The starting design is a 77-residue helical minibinder modelled against the bacterial flagellar protein FlgN.

Target sequence: MIKNLLEKKLALLEELKGQLQEQAKAVDEDDEPLLSRILDAKEKVIESLIKDDRELDKQVAALDEKNRVAIANRLQEIGIQIEKETEKIAEMENDCEKKLMNERFDLFEKMKSLKNGRTLLKGYGSSPRIKPKFKGSI

Starting binder: GKKTYKEYLLDEFGMIIVLKEIADIAIEKFKDDPEKISEVMDVLMDSYNEIAKLNKPYEDFFELLNKRLDKIGFFKN

Backbone model:
Amino acid sequence: MIKNLLEKKLALLEELKGQLQEQAKAVDEDDEPLLSRILDAKEKVIESLIKDDRELDKQVAALDEKNRVAIANRLQEIGIQIEKETEKIAEMENDCEKKLMNERFDLFEKMKSLKNGRTLLKGYGSSPRIKPKFKGSI
Amino acid sequence: GKKTYKEYLLDEFGMIIVLKEIADIAIEKFKDDPEKISEVMDVLMDSYNEIAKLNKPYEDFFELLNKRLDKIGFFKN
């Protein structure tokens, strides 16, 4: 019973990890409809994880101390694996958010440069098409 | 009125895409008019900051941007 809940949790974490890989790709490709679908699917997996955790807590709380120690020892390896996957998922989630924030930062640096008449952004700064006025007002 | 994480992420992503597209169009369309390019970039950045700082809906961003771009002649031939 508890083992089955841990195995289900691990499967849900693997599914969530795959969704985060697709999410990163959607951000790289500027694919808003794909990102929206991935986030909807992630919500369903997260709801399943929450439900699984509630049942797990309930079943662990129903054990006496001897049985709780025994099951913790028997299931130690899957518990360690779940902790490792959870940490990996947190890292991937943070990386996806950083990717988006970096895109915003780069875009705003480009717009500021163009506003100020600087044309040195890598994609747009090779041509001196915009020239400052040299009529003594600089 | 509070945005969920999903709504926040989608709104940010959508705004970034729209800003990228309009900036690229402006650079090409007004390549010989640096003052117009500067004017467009001001509209883009000010419009984003107003929506983001006031936590306004994404739909308001699109409407605000179209209105301000029209006012400066962005959509003229």

Helix 1 of the binder lays L9, L10, F13 and I16 across a patch that includes target L35, L39 and L100. Salt bridges flank this patch, among them binder K6 with target D40 and E43, and binder K20 with target D30 and E103. Helix 2 sets M41, L44, M45 and Y48 along the target helix running from R104 to K115. All structures and binding effects here come from computation, not measurement. Each mutant is compared with the template, the best design up to that point.

## Mutant 1: K6L and E35D

Predicted affinity decreases after K6L and E35D. In helix 1, K6 rests on target L39 and pairs with target D40 and E43, whereas the uncharged leucine only touches E43. Binder L9 also loses its packing, though Y5 gains a hydrogen bond to target E97. Position 35, in helix 2, has no lasting contact either way. The lost salt bridges are the likely cause, but the two mutations are not separated.

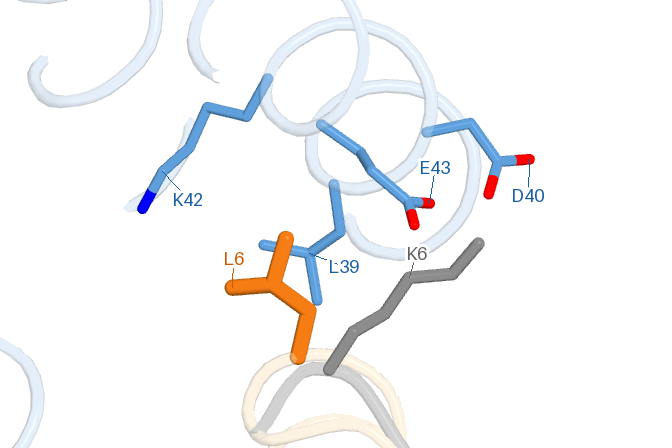
K6L beside target L39, D40, K42 and E43, with the old side chain gray, the new one orange and target residues blue. Only one of the repeated predictions is pictured each time, with dashes for its possible hydrogen bonds; only those that persist from model to model count as bonds in the text.

## Mutant 2: S38D

When S38D is modelled, the complex is destabilized. The helix 2 serine hydrogen-bonds to the backbone of target K115. Aspartate still touches that lysine, but loses the bond and forms no salt bridge in its place. The binder shifts, and its E12 parts from target R104.

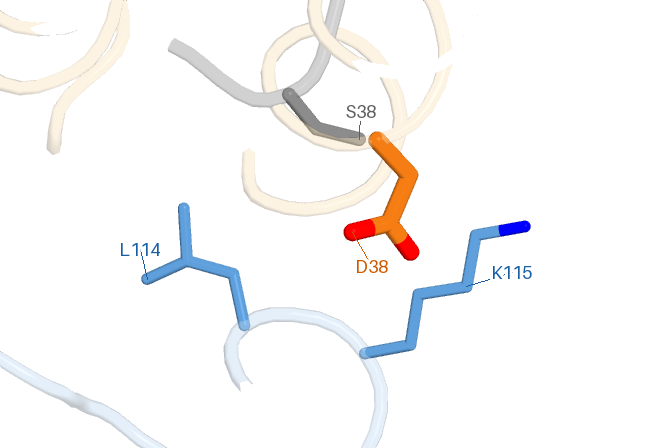
S38D with target L114 and K115.

## Mutant 3: S38Y

With S38Y, the binder is predicted to hold the target more loosely. The ring lies against target L114 and K115, but again the backbone bond disappears, the binder moves and the E12 salt bridge breaks. Since an acid and an aromatic fail alike, the site probably favors the small size of serine.

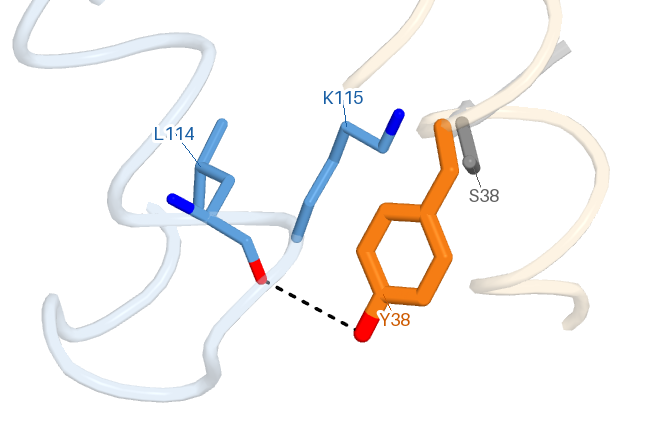
S38Y with target L114 and K115.

## Mutant 4: L44Y

Carrying L44Y, the binder is severely impaired in predicted binding. The helix 2 leucine sits against target M111, while tyrosine meets target F108 in a shifted complex. Binder F13 loses target L100, M41 loses target L114, and K6 loses target E43. The larger, rigid side chain apparently cannot fit without unseating both helices.

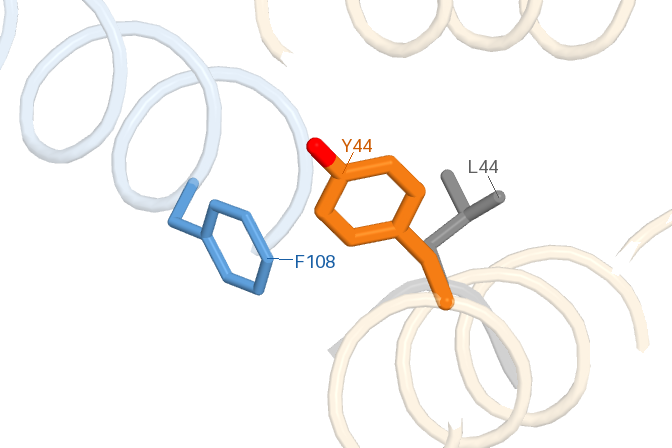
L44Y with target F108, the old binder superimposed on the new pose.

## Mutant 5: Y58K

The Y58K variant has stronger predicted binding than the template. The tyrosine, in helix 3, makes no lasting contact with the target. A long, positively charged lysine reaches target E32 and forms a salt bridge, which plausibly accounts for the gain. This mutant becomes the template.

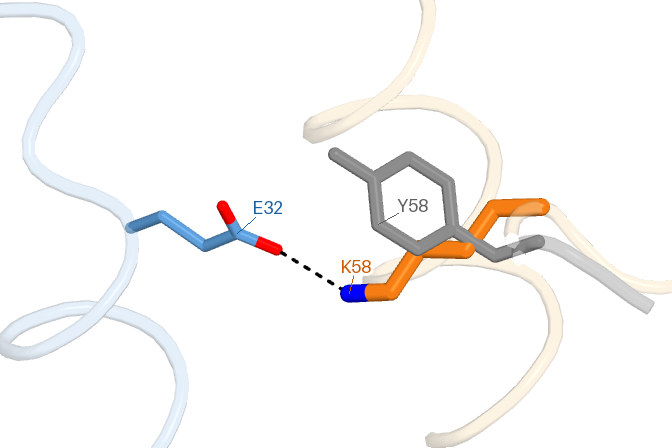
Y58K with target E32.

## Mutant 6: L10F

If you make L10F, predicted binding goes down. In helix 1, leucine nestles against target L35, S36 and L39. Phenylalanine keeps the latter two but trades L35 for the charged E32, suggesting that a flat ring fits this patch less well than a branched chain.

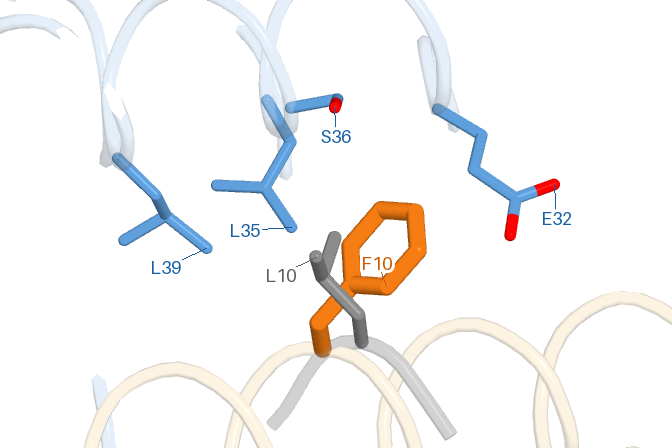
L10F with target E32, L35, S36 and L39.

## Mutant 7: F62I

Following F62I, computed affinity increases. Neither side chain at this helix 3 position touches the target consistently in this comparison, so contacts do not explain the gain. A change in the binder's own packing is one possibility. The template now carries Y58K and F62I.

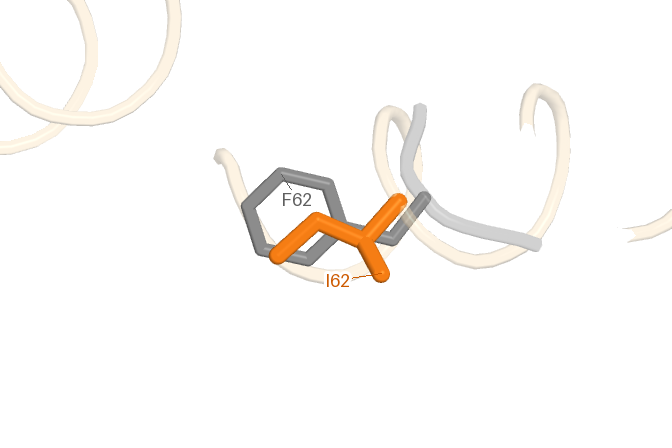
F62I, with no target residue near enough to draw.

## Mutant 8: I27L

Modelling I27L leaves the stability of the complex essentially unaffected. Both isomers, in helix 1, lie against target L114, so this hydrophobic contact seems indifferent to where the side chain branches. The template keeps I27.

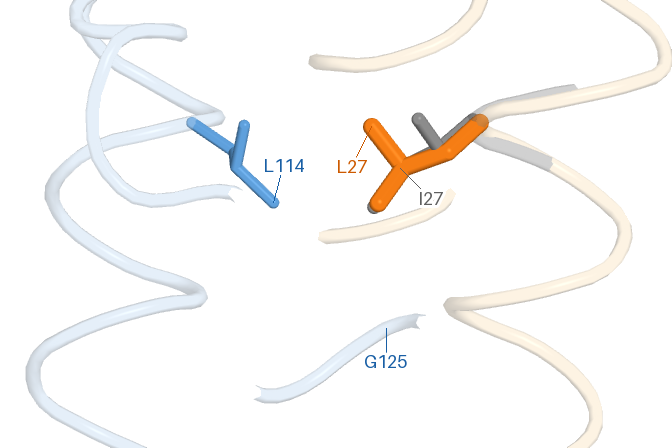
I27L with target L114 and G125, the old binder superimposed on the new pose.

## Mutant 9: F13L and D70K

With F13L and D70K, the binder is predicted to bind more tightly. Leucine retains the helix 1 phenylalanine's contacts with target D30, E32, L35 and L100, giving up V27 and D31. Binder Y5 gains a hydrogen bond to target E93, and E12 replaces L9 against target L100, while D24 loses its salt bridge to target K110.

Position 70, in helix 3, stays clear of the target with either charge. The smaller leucine may let helix 1 settle better, but neither mutation can be credited alone. Both enter the template.

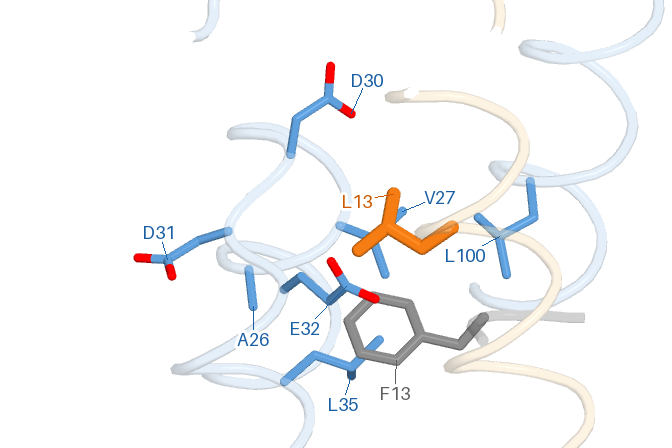
F13L with target A26, V27, D30, D31, E32, L35 and L100.

## Mutant 10: K20E and Y48F

Carrying K20E and Y48F, the binder is impaired in computed binding. In helix 1, K20 bridges target D30 and E103. Glutamate forfeits both salt bridges and puts a negative charge near D30, and binder D24 also loses target Y124. In helix 2, F48 lies on target R104 and F108 just as tyrosine does. Charge reversal is the likelier culprit, although it is not tested alone.

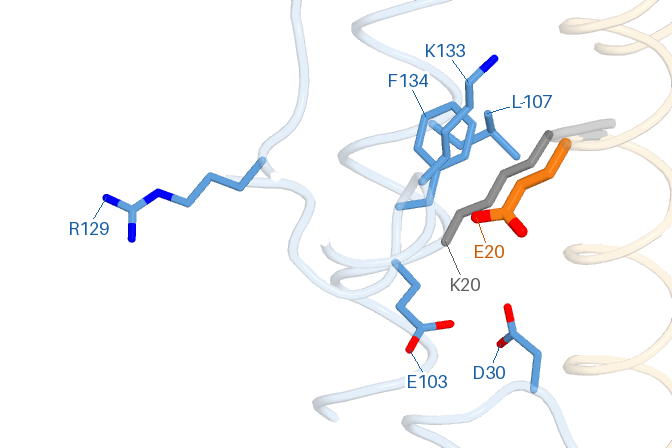
K20E with target D30, E103, L107, R129, K133 and F134.

## Mutant 11: I27V

Predicted binding of the I27V variant is on par with the template. Isoleucine by now touches target L114 and L121, and the shorter valine reaches only L114. Binder contacts with target Y124 and I138 drop away as others form with K110 and R118, perhaps in compensation. I27 stays.

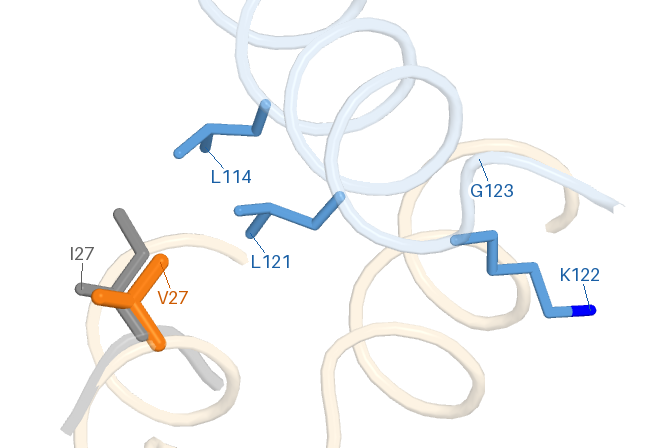
I27V with target L114, L121, K122 and G123.

## Mutant 12: Y5F

If you make Y5F, predicted binding stays put. Removing the hydroxyl from this helix 1 residue abolishes its hydrogen bond to target E93, and the ring only grazes E93 and target E97. That bond appears to contribute little. The mutation is not retained.

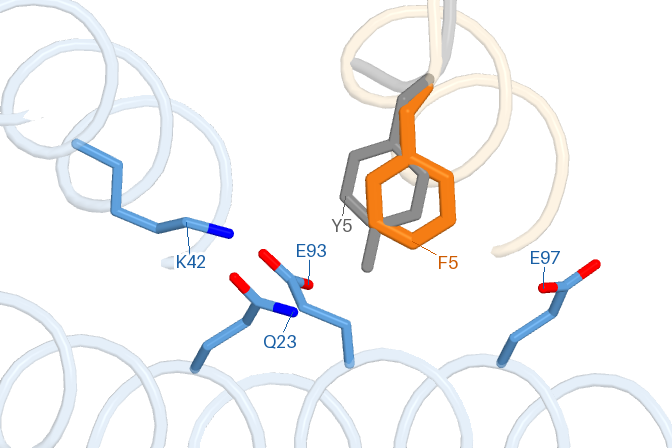
Y5F with target Q23, K42, E93 and E97.

## Mutant 13: L13E

Affinity is predicted to decrease after L13E. Glutamate still touches target L35 and L100, but brings its charge close to target D30 and E103. Binder D24 and I27 also lose target Y124 and L121, respectively. A hydrophobic site rimmed with acids probably accepts leucine or phenylalanine far more readily than another acid.

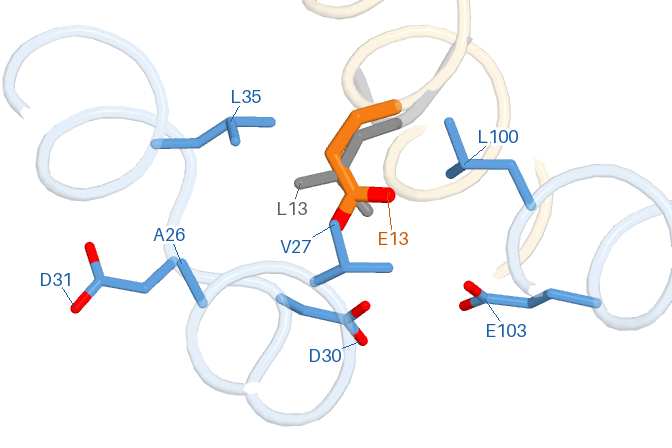
L13E with target A26, V27, D30, D31, L35, L100 and E103.

## Mutant 14: K58Q

When K58Q is modelled, the complex is about as stable as before. Glutamine exchanges the salt bridge with target E32 for hydrogen bonds to E32 and target K133, while some binder packing on target L100 and I138 is lost. A flexible polar side chain that reaches E32 therefore seems sufficient, charged or not. The template keeps K58.

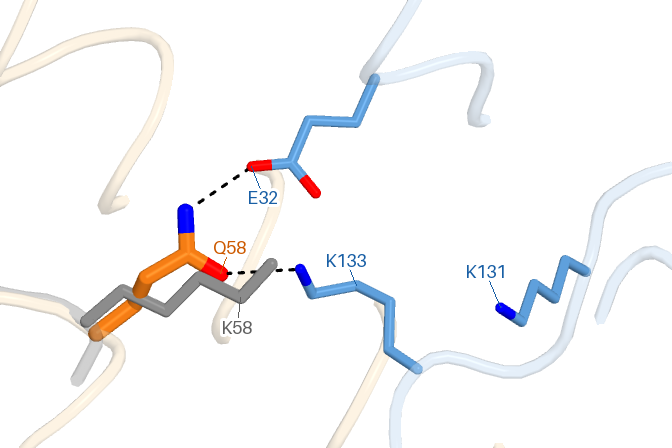
K58Q with target E32, K131 and K133.

## Mutant 15: Y8F

With Y8F, the binder is expected to bind much like the template. The helix 1 tyrosine leans on target E97, whereas phenylalanine merely brushes target M101. Elsewhere the binder gains contact with target M101 and R118 and loses Y124. The hydroxyl appears dispensable, but Y8 remains.

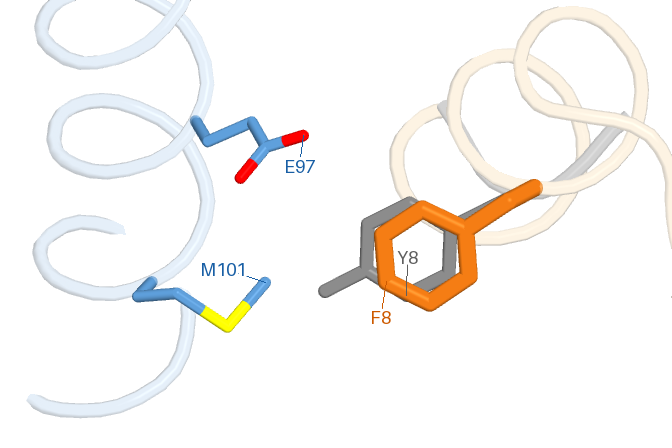
Y8F with target E97 and M101.

## Mutant 16: K6R

Carrying K6R, the binder is essentially unchanged in predicted binding. Lysine in this template touches target L39 and pairs with target D40. Arginine does both, and adds a salt bridge to target E43 and a hydrogen bond to target S36. These bring no clear benefit, suggesting that either long, basic residue serves. K6 is kept.

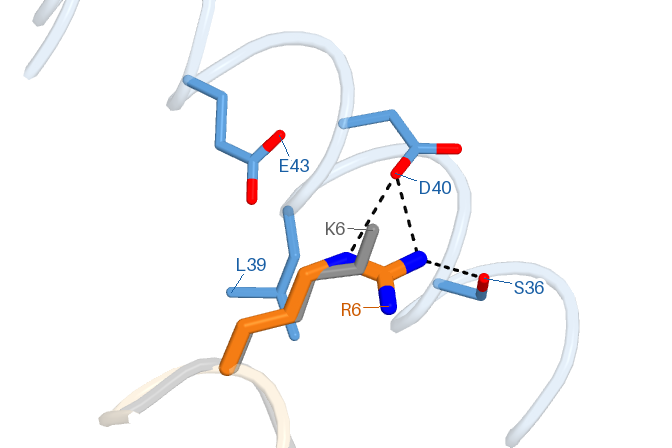
K6R with target S36, L39, D40 and E43.

## Mutant 17: Y5R and N66L

The variant with Y5R and N66L is on par with the template in computed binding. Arginine replaces the tyrosine's hydrogen bond to target E93 with a salt bridge to target E97. In helix 3, N66 touches target S137 and I138 and bonds to the I138 backbone, all of which leucine loses. A gain may offset a loss, or both may be minor. Neither mutation is adopted.

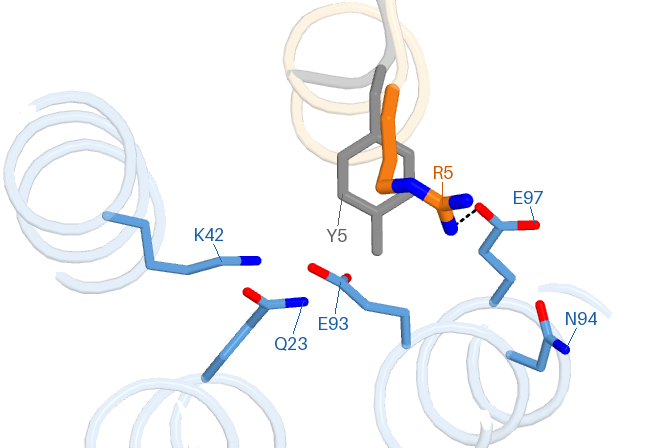
Y5R with target Q23, K42, E93, N94 and E97.

## Mutant 18: I17V

If you make I17V, predicted binding holds steady. Both branched side chains, in helix 1, rest against target D30, so the extra carbon of isoleucine seems to add little. The template is unchanged.

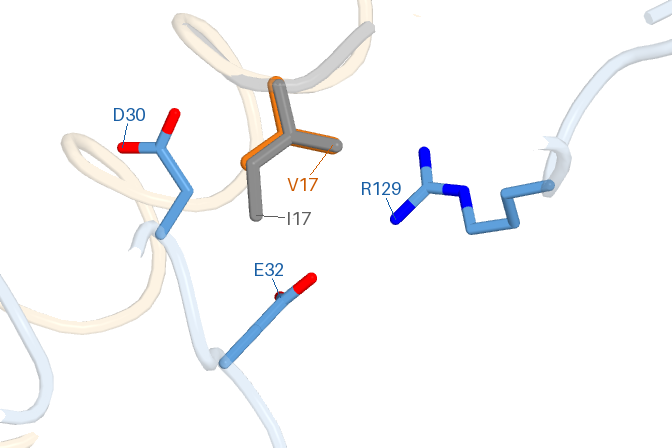
I17V with target D30, E32 and R129.

## Mutant 19: D42E

Computed affinity is maintained after D42E. The helix 2 aspartate forms a salt bridge with target K115, while the longer glutamate touches the lysine without pairing with it. This bridge is apparently not essential. D42 stays.

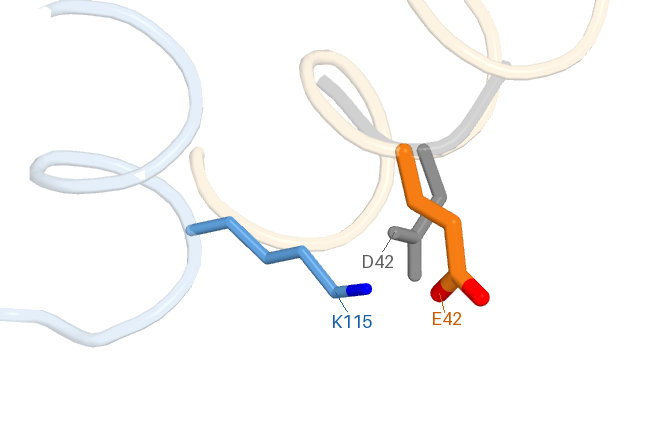
D42E with target K115.

## The resulting design

The best design is mutant 9, which combines F13L, Y58K, F62I and D70K. Its predicted binding is far better than that of the starting design, and its interface is modelled with confidence. In this model, I62, L65, N66 and L69 of binder helix 3 also meet I138 at the target's C-terminus.

Final binder: GKKTYKEYLLDELGMIIVLKEIADIAIEKFKDDPEKISEVMDVLMDSYNEIAKLNKPKEDFIELLNKRLKKIGFFKN

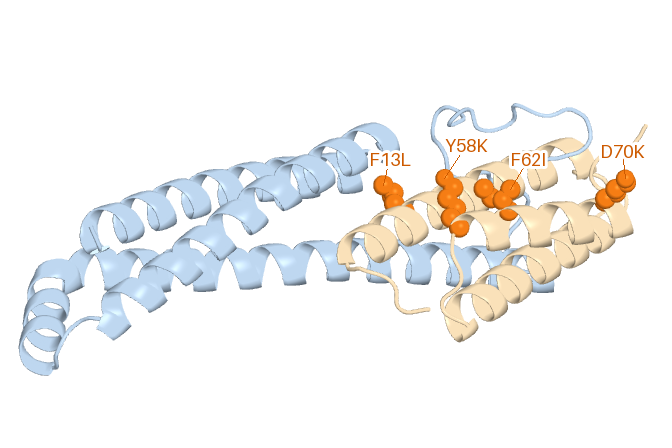
The whole final complex, with the target pale blue, the binder pale orange and side chains that differ from the start as orange spheres.

## What the target favors

The predictions favor two hydrophobic contact areas. On binder helix 1, leucines at 10 and 13 cover target L35, L39 and L100. On helix 2, M41, L44, M45 and Y48 cover target F108, M111 and their neighbors, with a small serine at 38 beside target K115. Larger aromatic replacements at 10, 38 and especially 44 are disfavored.

Around these areas, the models favor side chains that complement the target's acids: lysine or arginine at binder position 6 for target D40, lysine at 20 for target D30 and E103, and lysine or glutamine at 58 for target E32. Acids are best avoided at 13 and 38, and probably at 20. Isoleucine is preferred to phenylalanine at 62, for reasons that remain unclear. Positions 5, 8, 17, 27 and 42 accept conservative changes with little predicted effect on binding.